A nanobody against an IrrE N-terminal-like domain-containing protein

The starting design is a 123-residue nanobody that sits across the strands of an IrrE N-terminal-like domain-containing protein from Candidatus Pacearchaeota. All structures and outcomes here come from computational prediction rather than experiment.

Target: MGVYQGYQIFMRHHGKVIPLSLQEGHSGFFEVIRSIDIIAIGVNESLTQPEKVKTIIHEFVHLGIEREHIFGDYNSNPFNNMDKNDFTRYEENVESLTQDIYNCQPRFVEHIMQRFLRKD

Starting nanobody: QVQLVETGGGLVQAGGSLRLSCAASGSTSGIILMGWFRQAPGKEREFVATIWLPGGDTYYADSVKGRFTISRDNGKNMVYLQMHSLKPEDTAIYYCAAYVYLPSDRTNFKIYWGQGTQVTVSS

This is the structural model for those sequences.
């Protein structure tokens, strides 16, 4: 399943979840810090704990789907070059998968909470 | 804007030790990651070590694991690189880097660099 592949890549690359003051309406992002090949997930610090967990899952789904392109050139990455309709469809699919995982995989949800959110 | 100043470089014999220091000043509140890179003549700048300011997690290049230790002062924008068992291959200019959350079109982090400090390891 794509979310677990995203989780494994994140952990293999010394992944760090970082609380940040993001713009209102922006929940989070992932980014490869190319100089060191570490993956960061930024999470809006103003979110509730359930919203933060969903945000992290959302980014793992992205990482899993995009995995073959995340270390390559930015301009050659097809996920950076989608038209508006393709992007909307892609994001709707990612969000749908995120909700399914959050609702149906409580052990994984608890693991994310304990591993990335309770050490604060 | 962030300014980084490295100190502690010098000439040392193989097997010796040095400690590098990096002081960050300016708009430092957004720094989330600091680290060390090095560049030998005719080579590309290469990663050495990083430390996350939240939590203090560290990461090292394979070539320096077990020999180098990155650390920081709590409450200060100071980062250190303690180097032991130095080899001639460690000879390089060592640069401090700071990663600041500052989103743009393509990236969420901006990297600031120091001017570097020379480390020379003689055989």
């Amino acid at each position: 399943m794509g979310v677990y592949q995203g989780y494994q890549i994140f952990m293999r690359h010394h992944g760090k979840v970082i609380p940040l003051s993001l713009q209102e309406g922006h929940s989070g992002f992932f980014e490869v810090i190319r100089s060191i090949d570490i993956i960061a997930i930024g999470v809006n610090e103003s979110l509730t704990q359930p919203e933060k967990v969903k945000t992290i899952i959302h980014e793992f789904v992205h990482l899993g789907i995009e995995r073959e392109h995340i270390f390559g050139d930015y301009n050659s990455n097809p996920f950076n070059n989608m038209d508006k309709n393709d992007f909307t469809r892609y994001e709707e699919n990612v969000e749908s998968l995120t909700q399914d995982i959050y609702n149906c995989q409580p052990r994984f949800v608890e693991h994310i909470m304990q591993r990335f959110l309770r050490k604060d | 804007q962030v300014q980084l100043v490295e100190t502690g470089g010098g000439l040392v014999q193989a097997g010796g030790s040095l400690r590098l220091s990096c002081a960050a000043s300016g708009s430092t509140s957004g720094i989330i990651l600091m680290g060390w890179f090095r560049q030998a003549p005719g080579k590309e700048r290469e990663f050495v070590a990083t430390i996350w300011l939240p939590g203090g997690d560290t990461y090292y290049a394979d070539s320096v694991k077990g020999r180098f230790t990155i650390s920081r002062d709590n409450g200060k924008n100071m980062v250190y690189l303690q180097m032991h068992s130095l080899k001639p291959e460690d000879t390089a200019i060592y640069y401090c880097a700071a990663y600041v959350y500052l989103p743009s079109d393509r990236t969420n982090f901006k990297i600031y660099w120091g001017q570097g400090t020379q480390v020379t390891v003689s055989s």

Numbering is sequential along each chain, and every change is in the binder. In CDR1, Ile32 rests on the target's Ile18. CDR2 surrounds the target's Lys16 with Trp52, the Pro54 backbone and an Asp57 salt bridge. CDR3 covers the target's Phe29, Glu31 and Ile33 and reaches its helical Tyr74, while framework Phe37 and Phe47 lie against the target's Ile36.

The first step changes tyrosine 59 to phenylalanine and tyrosine 101 to proline, and is predicted to be strongly deleterious. Tyr59 lay on the target's His14 and Ile38, and Tyr101 on its Leu20, Leu22 and Phe29. No reliable pose remains, plausibly because proline removes a broad ring and constrains CDR3.

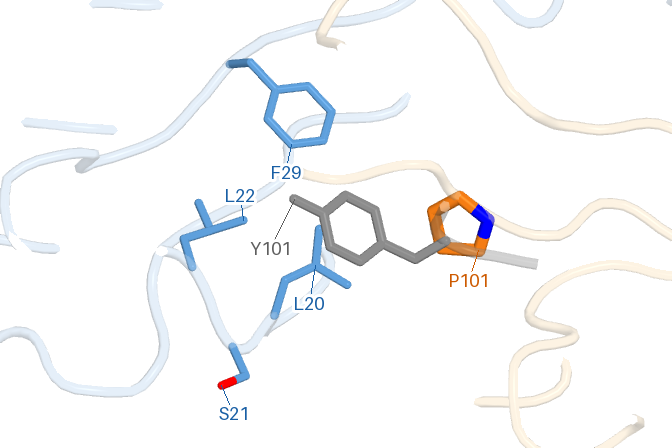
Tyrosine 101 to proline near the target's Leu20, Leu22 and Phe29, with old side chains gray, new ones orange and target residues blue. These views use one predicted model apiece and draw its polar contacts as dashes; the description keeps to bonds found in a majority of the models.

Changing isoleucine 32 to leucine, glycine 55 to aspartate and threonine 107 to lysine is also predicted to be strongly deleterious. Asp55 gains a salt bridge to the target's Lys16 and Lys107 reaches its Tyr74, but the pose shifts. Leu32 slides from the target's Ile18 to Leu20, which the binder's Tyr101 loses, and Pro54 gives up its hydrogen bond.

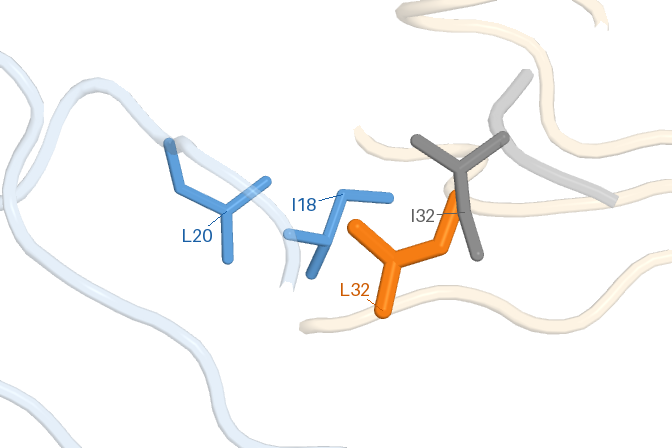
Isoleucine 32 to leucine beside the target's Ile18 and Leu20.

Leucine 33 to phenylalanine, threonine 107 to lysine and phenylalanine 109 to isoleucine are together predicted to be beneficial. Leu33 only grazed the target, whereas Phe33 packs against its Lys16, Ile33, Ile36 and Ile38, probably filling underused hydrophobic space. Ile109 gives up the target's Phe29 and Ala40 but gains a backbone hydrogen bond to its Glu31, where Lys107 also settles. This becomes the best design so far.

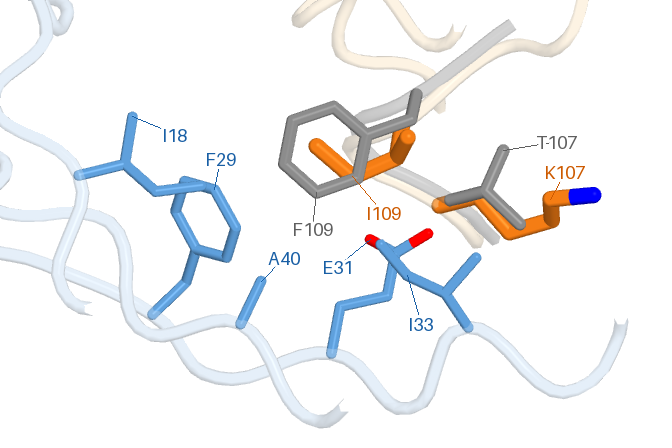
Phenylalanine 109 to isoleucine and threonine 107 to lysine around the target's Phe29, Glu31 and Ile33.

Next come phenylalanine 33 to arginine, tryptophan 52 to phenylalanine and aspartate 105 to glycine, a set predicted to be highly deleterious. The model cannot place the binder confidently. Asp105 hardly met the target and position 52 stays aromatic, so I suspect the charge introduced among the target's isoleucines.

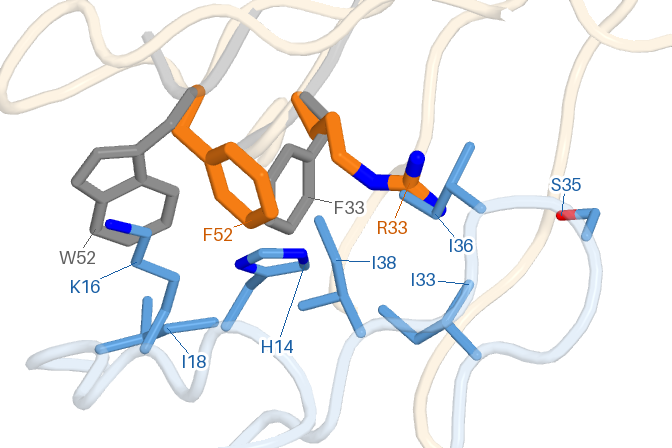
Tryptophan 52 to phenylalanine and phenylalanine 33 to arginine, overlaid on the earlier pose near the target's Lys16, Ile18 and Ile33.

The combination of isoleucine 32 to valine, arginine 106 to tyrosine and isoleucine 109 to phenylalanine is predicted to be neutral. Phe109 spreads over the target's Ile18, Phe29 and Ala40 but drops the backbone bond to its Glu31. Val32 nearly loses the target's Ile18, and Tyr106 lacks arginine's hydrogen bond to its Asn75. Gains and losses may cancel, and nothing is kept.

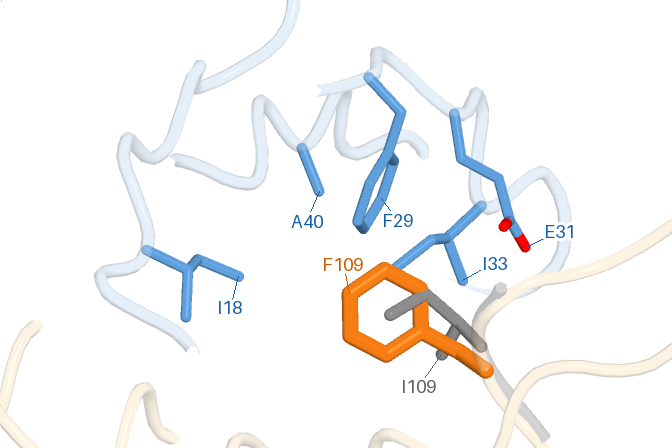
Isoleucine 109 to phenylalanine among the target's Ile18, Phe29, Glu31, Ile33 and Ala40.

With phenylalanine 33 to tryptophan, tyrosine 101 to phenylalanine and asparagine 108 to threonine, the effect is predicted to be strongly deleterious. No dependable pose emerges. Tryptophan may be too bulky between the target's isoleucines, though the other changes also disturb residues resting on its Phe29.

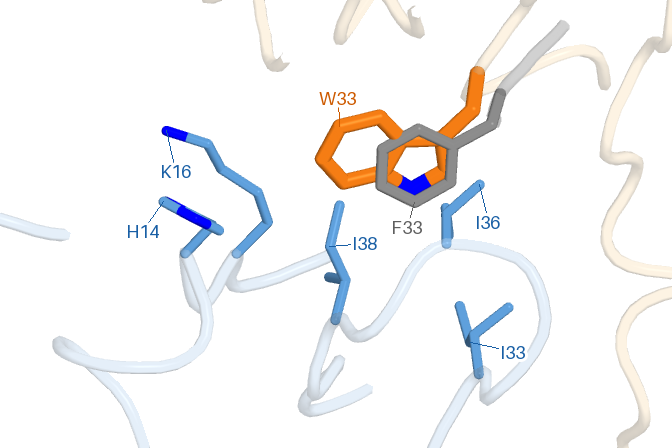
Phenylalanine 33 to tryptophan beside the target's Lys16, Ile33, Ile36 and Ile38.

A step taking tryptophan 52 to phenylalanine, proline 54 to arginine and tyrosine 99 to asparagine is predicted to be beneficial. Pro54 had no stable contact left, whereas Arg54 lies along the target's Ile18 and hydrogen-bonds to its Pro19 backbone, a plausible source of the gain. Phe52 still covers the target's Lys16 and Ile18, and the smaller Asn99 releases its Ile36 but keeps Ile33 and the bond to Ser35. All three changes carry forward.

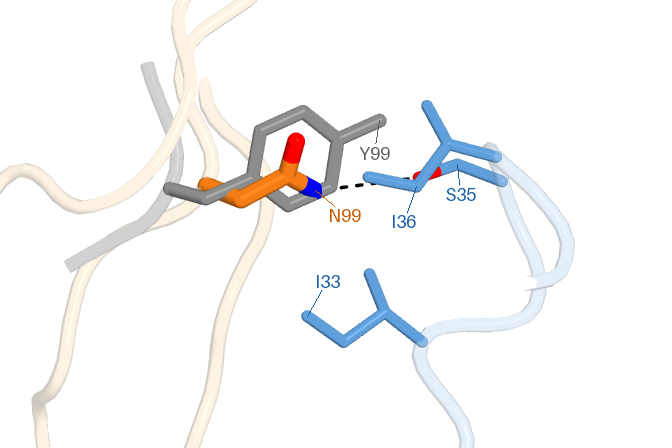
Tyrosine 99 to asparagine beside the target's Ile33, Ser35 and Ile36.

Phenylalanine 33 to lysine, threonine 58 to alanine and isoleucine 109 to valine are predicted to be severely deleterious. The pose becomes uncertain. Thr58 had no lasting contact and valine only trims the side chain on the target's Glu31 and Ile33, leaving the charge at binder position 33 the likeliest cause.

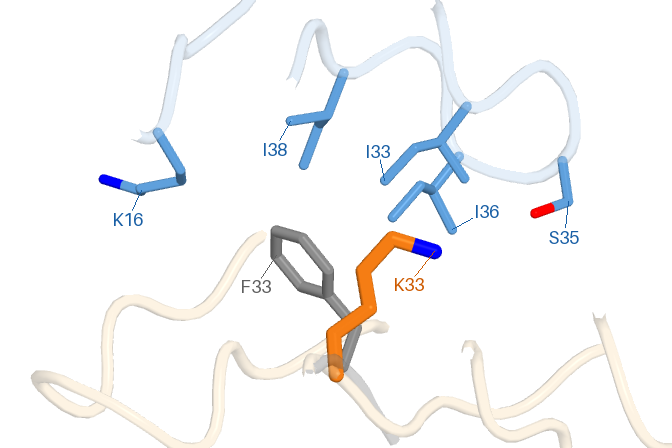
Phenylalanine 33 to lysine, overlaid on the earlier pose near the target's Ile33, Ile36 and Ile38.

Pairing phenylalanine 33 to lysine with isoleucine 111 to tyrosine is likewise predicted to be strongly deleterious. The binder docks differently: Lys33 leaves the isoleucines for the target's Ser96 and Asp100, and Tyr111, replacing a residue that brushed the target's Ser35, binds around its Asp100 too. These new polar bonds apparently cannot replace the original interface.

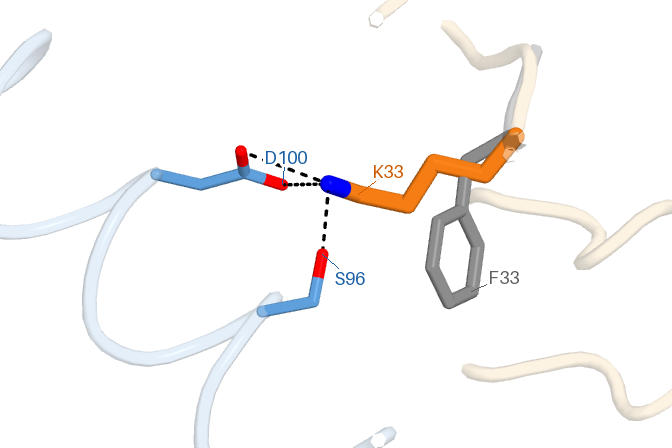
Phenylalanine 33 to lysine near the target's Ser96 and Asp100, with the old binder overlaid on the new pose.

Changing aspartate 57 to glutamate, tyrosine 101 to tryptophan and arginine 106 to lysine is predicted to be deleterious. Glu57 keeps the salt bridge to the target's Lys16 but not the packing, and Trp101 gains no partners. Lys106 lets go of the target's Tyr74 and Asn75, perhaps for want of arginine's flat guanidinium group. The binder's Arg54 and Asn108 also lose hydrogen bonds.

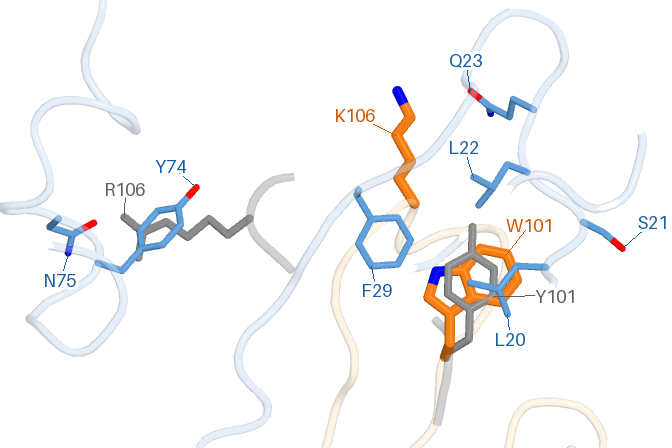
Tyrosine 101 to tryptophan and arginine 106 to lysine near the target's Leu22, Phe29, Tyr74 and Asn75.

Leucine 53 to isoleucine, arginine 106 to tyrosine and isoleucine 111 to threonine make a set predicted to be deleterious. Positions 53 and 111 have little target contact before or after. Tyr106 stays on the target's Tyr74 but loses its Asn75, which may matter, although the same change was part of a neutral step.

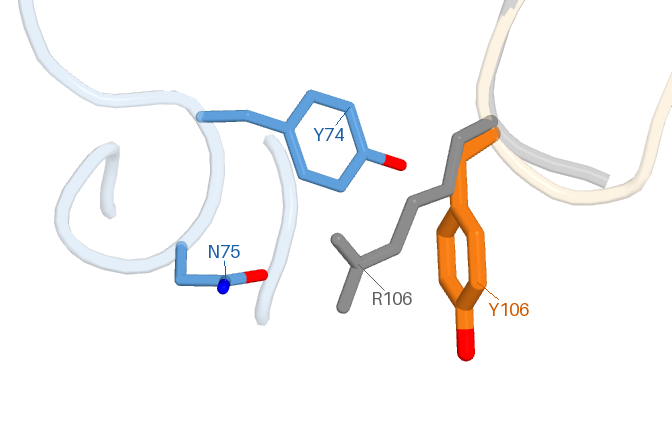
Arginine 106 to tyrosine beside the target's Tyr74 and Asn75.

For threonine 50 to serine, tyrosine 101 to arginine and isoleucine 111 to tyrosine, the result is predicted to be strongly deleterious. No convincing pose is found. Serine lacks the methyl of Thr50, which lay against the target's Ile36, and arginine probably suits its Leu20, Leu22 and Phe29 poorly.

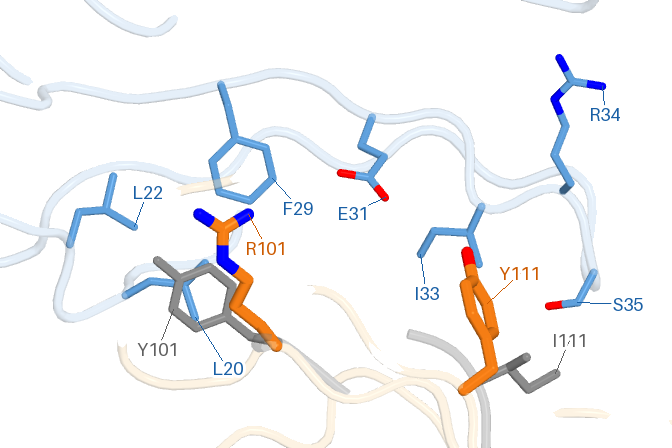
Tyrosine 101 to arginine and isoleucine 111 to tyrosine, overlaid on the earlier pose near the target's Leu20, Phe29 and Ser35.

Taking asparagine 99 to tryptophan, lysine 107 to asparagine and asparagine 108 to lysine is predicted to be deleterious. Trp99 adds the target's Ile36 while keeping its Ile33 and Ser35, and Asn107 meets its Phe29. Lys108, however, loses that ring and the hydrogen bonds to the target's Glu31, suggesting that this stretch of CDR3 sits less well.

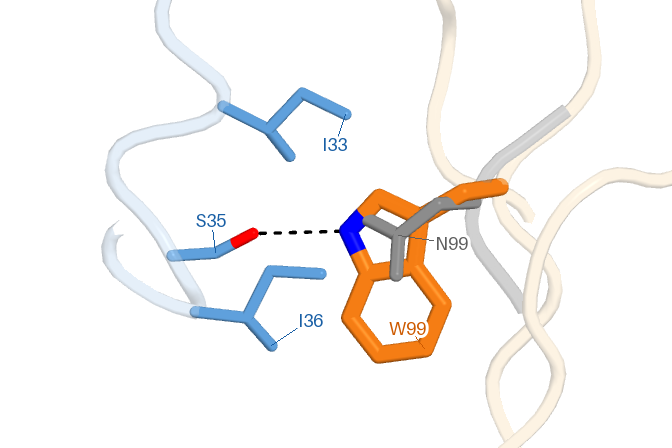
Asparagine 99 to tryptophan beside the target's Ile33, Ser35 and Ile36.

Glycine 30 to serine, phenylalanine 33 to lysine and arginine 106 to tyrosine are predicted to be highly deleterious. Lys33 again pairs with the target's Ser96 and Asp100 in a different pose, where neither Ser30 nor Tyr106 holds a contact. The repeat suggests that the lysine drives the move.

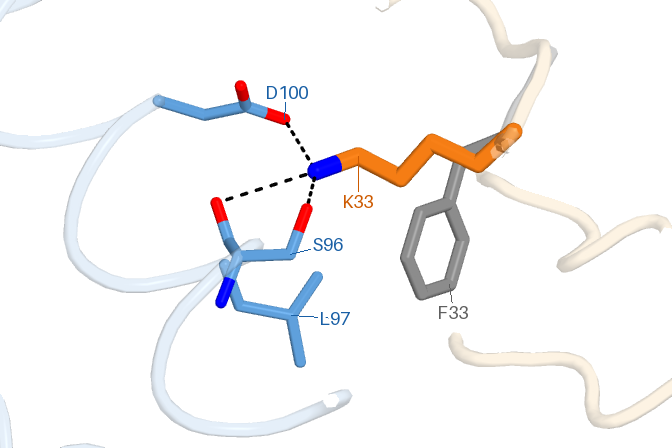
Phenylalanine 33 to lysine near the target's Ser96, Leu97 and Asp100, with the old binder overlaid on the new pose.

Together, phenylalanine 33 to tyrosine, tyrosine 101 to phenylalanine and isoleucine 111 to threonine are predicted to be strongly deleterious. Tyr33 hydrogen-bonds to the target's Glu31 and abandons its Ile36 and Ile38, as though the hydroxyl needs a polar partner. In the shifted pose, Phe101 loses the target's Leu20, and both Asn99 and Thr111 part from its Ser35.

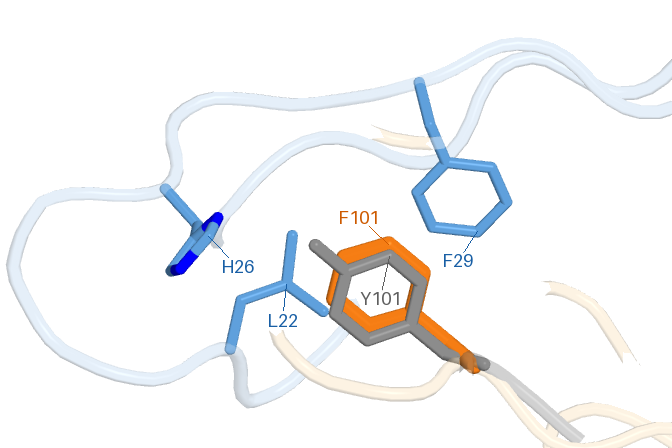
Tyrosine 101 to phenylalanine near the target's Leu22, His26 and Phe29, with the old binder overlaid on the new pose.

The pair isoleucine 32 to leucine and asparagine 108 to lysine is predicted to be beneficial. Leu32 stays on the target's Ile18. Lys108 keeps the target's Phe29 and the backbone bond to its Glu31 but loses asparagine's other hydrogen bond, while Lys107 reaches its Tyr74. The contacts do not clearly explain the gain, and both changes appeared in deleterious sets, so context seems to matter. This is now the best design so far.

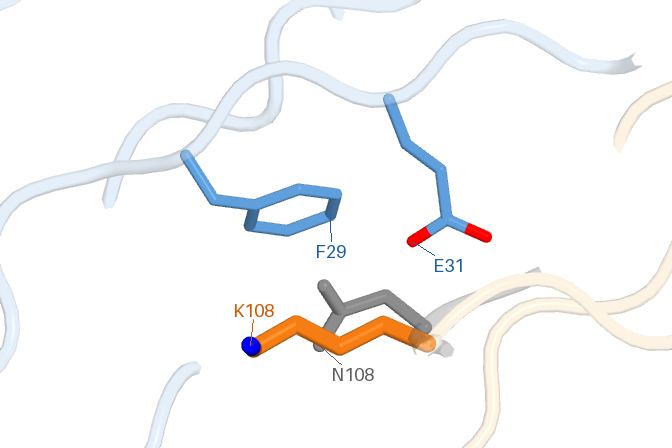
Asparagine 108 to lysine beside the target's Phe29 and Glu31.

Changing phenylalanine 33 to arginine, arginine 106 to tyrosine and lysine 108 back to asparagine is predicted to be strongly deleterious. The binder has no trustworthy placement. Asn108 and Tyr106 have each been compatible with this site, so suspicion again falls on Arg33 among the target's isoleucines.

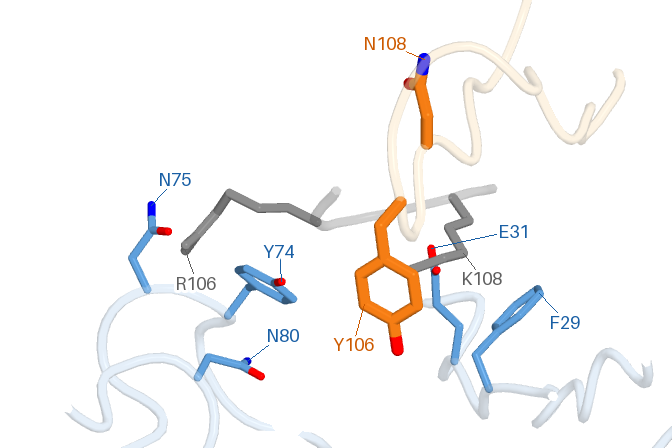
Arginine 106 to tyrosine and lysine 108 to asparagine, overlaid on the earlier pose near the target's Phe29, Glu31, Tyr74 and Asn75.

The best design overall carries Leu32, Phe33, Phe52, Arg54, Asn99, Lys107, Lys108 and Ile109. It is predicted to be far better than the start, with a confidently modelled interface.

Final nanobody: QVQLVETGGGLVQAGGSLRLSCAASGSTSGILFMGWFRQAPGKEREFVATIFLRGGDTYYADSVKGRFTISRDNGKNMVYLQMHSLKPEDTAIYYCAANVYLPSDRKKIKIYWGQGTQVTVSS

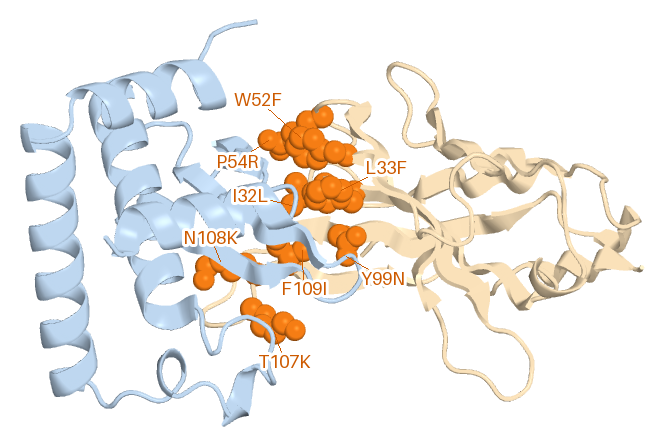
The final complex, with the target pale blue, the binder pale orange and side chains that differ from the start as orange spheres.

The predictions favor a hydrophobic center with polar anchors, although changes always came in groups, so individual preferences are inferred. The target's Ile33, Ile36 and Ile38 suit phenylalanine at binder position 33, with Phe37, Phe47 and Thr50 also covering that Ile36. Its Leu20, Leu22 and Phe29 suit tyrosine at 101. Around the target's Lys16 and Ile18, the binder does well with leucine at 32, an aromatic ring at 52, arginine at 54, aspartate at 57 and tyrosine at 59.

The predictions also favor a hydrogen-bonding side chain at 99 for the target's Ser35, a hydrophobic one at 109, backbone bonds from 108 and 109 to its Glu31, and arginine at 106 for its Tyr74 and Asn75. They disfavor charge, a hydroxyl or extra bulk at binder position 33, replacing Tyr101, and new salt bridges that come at the cost of the pose.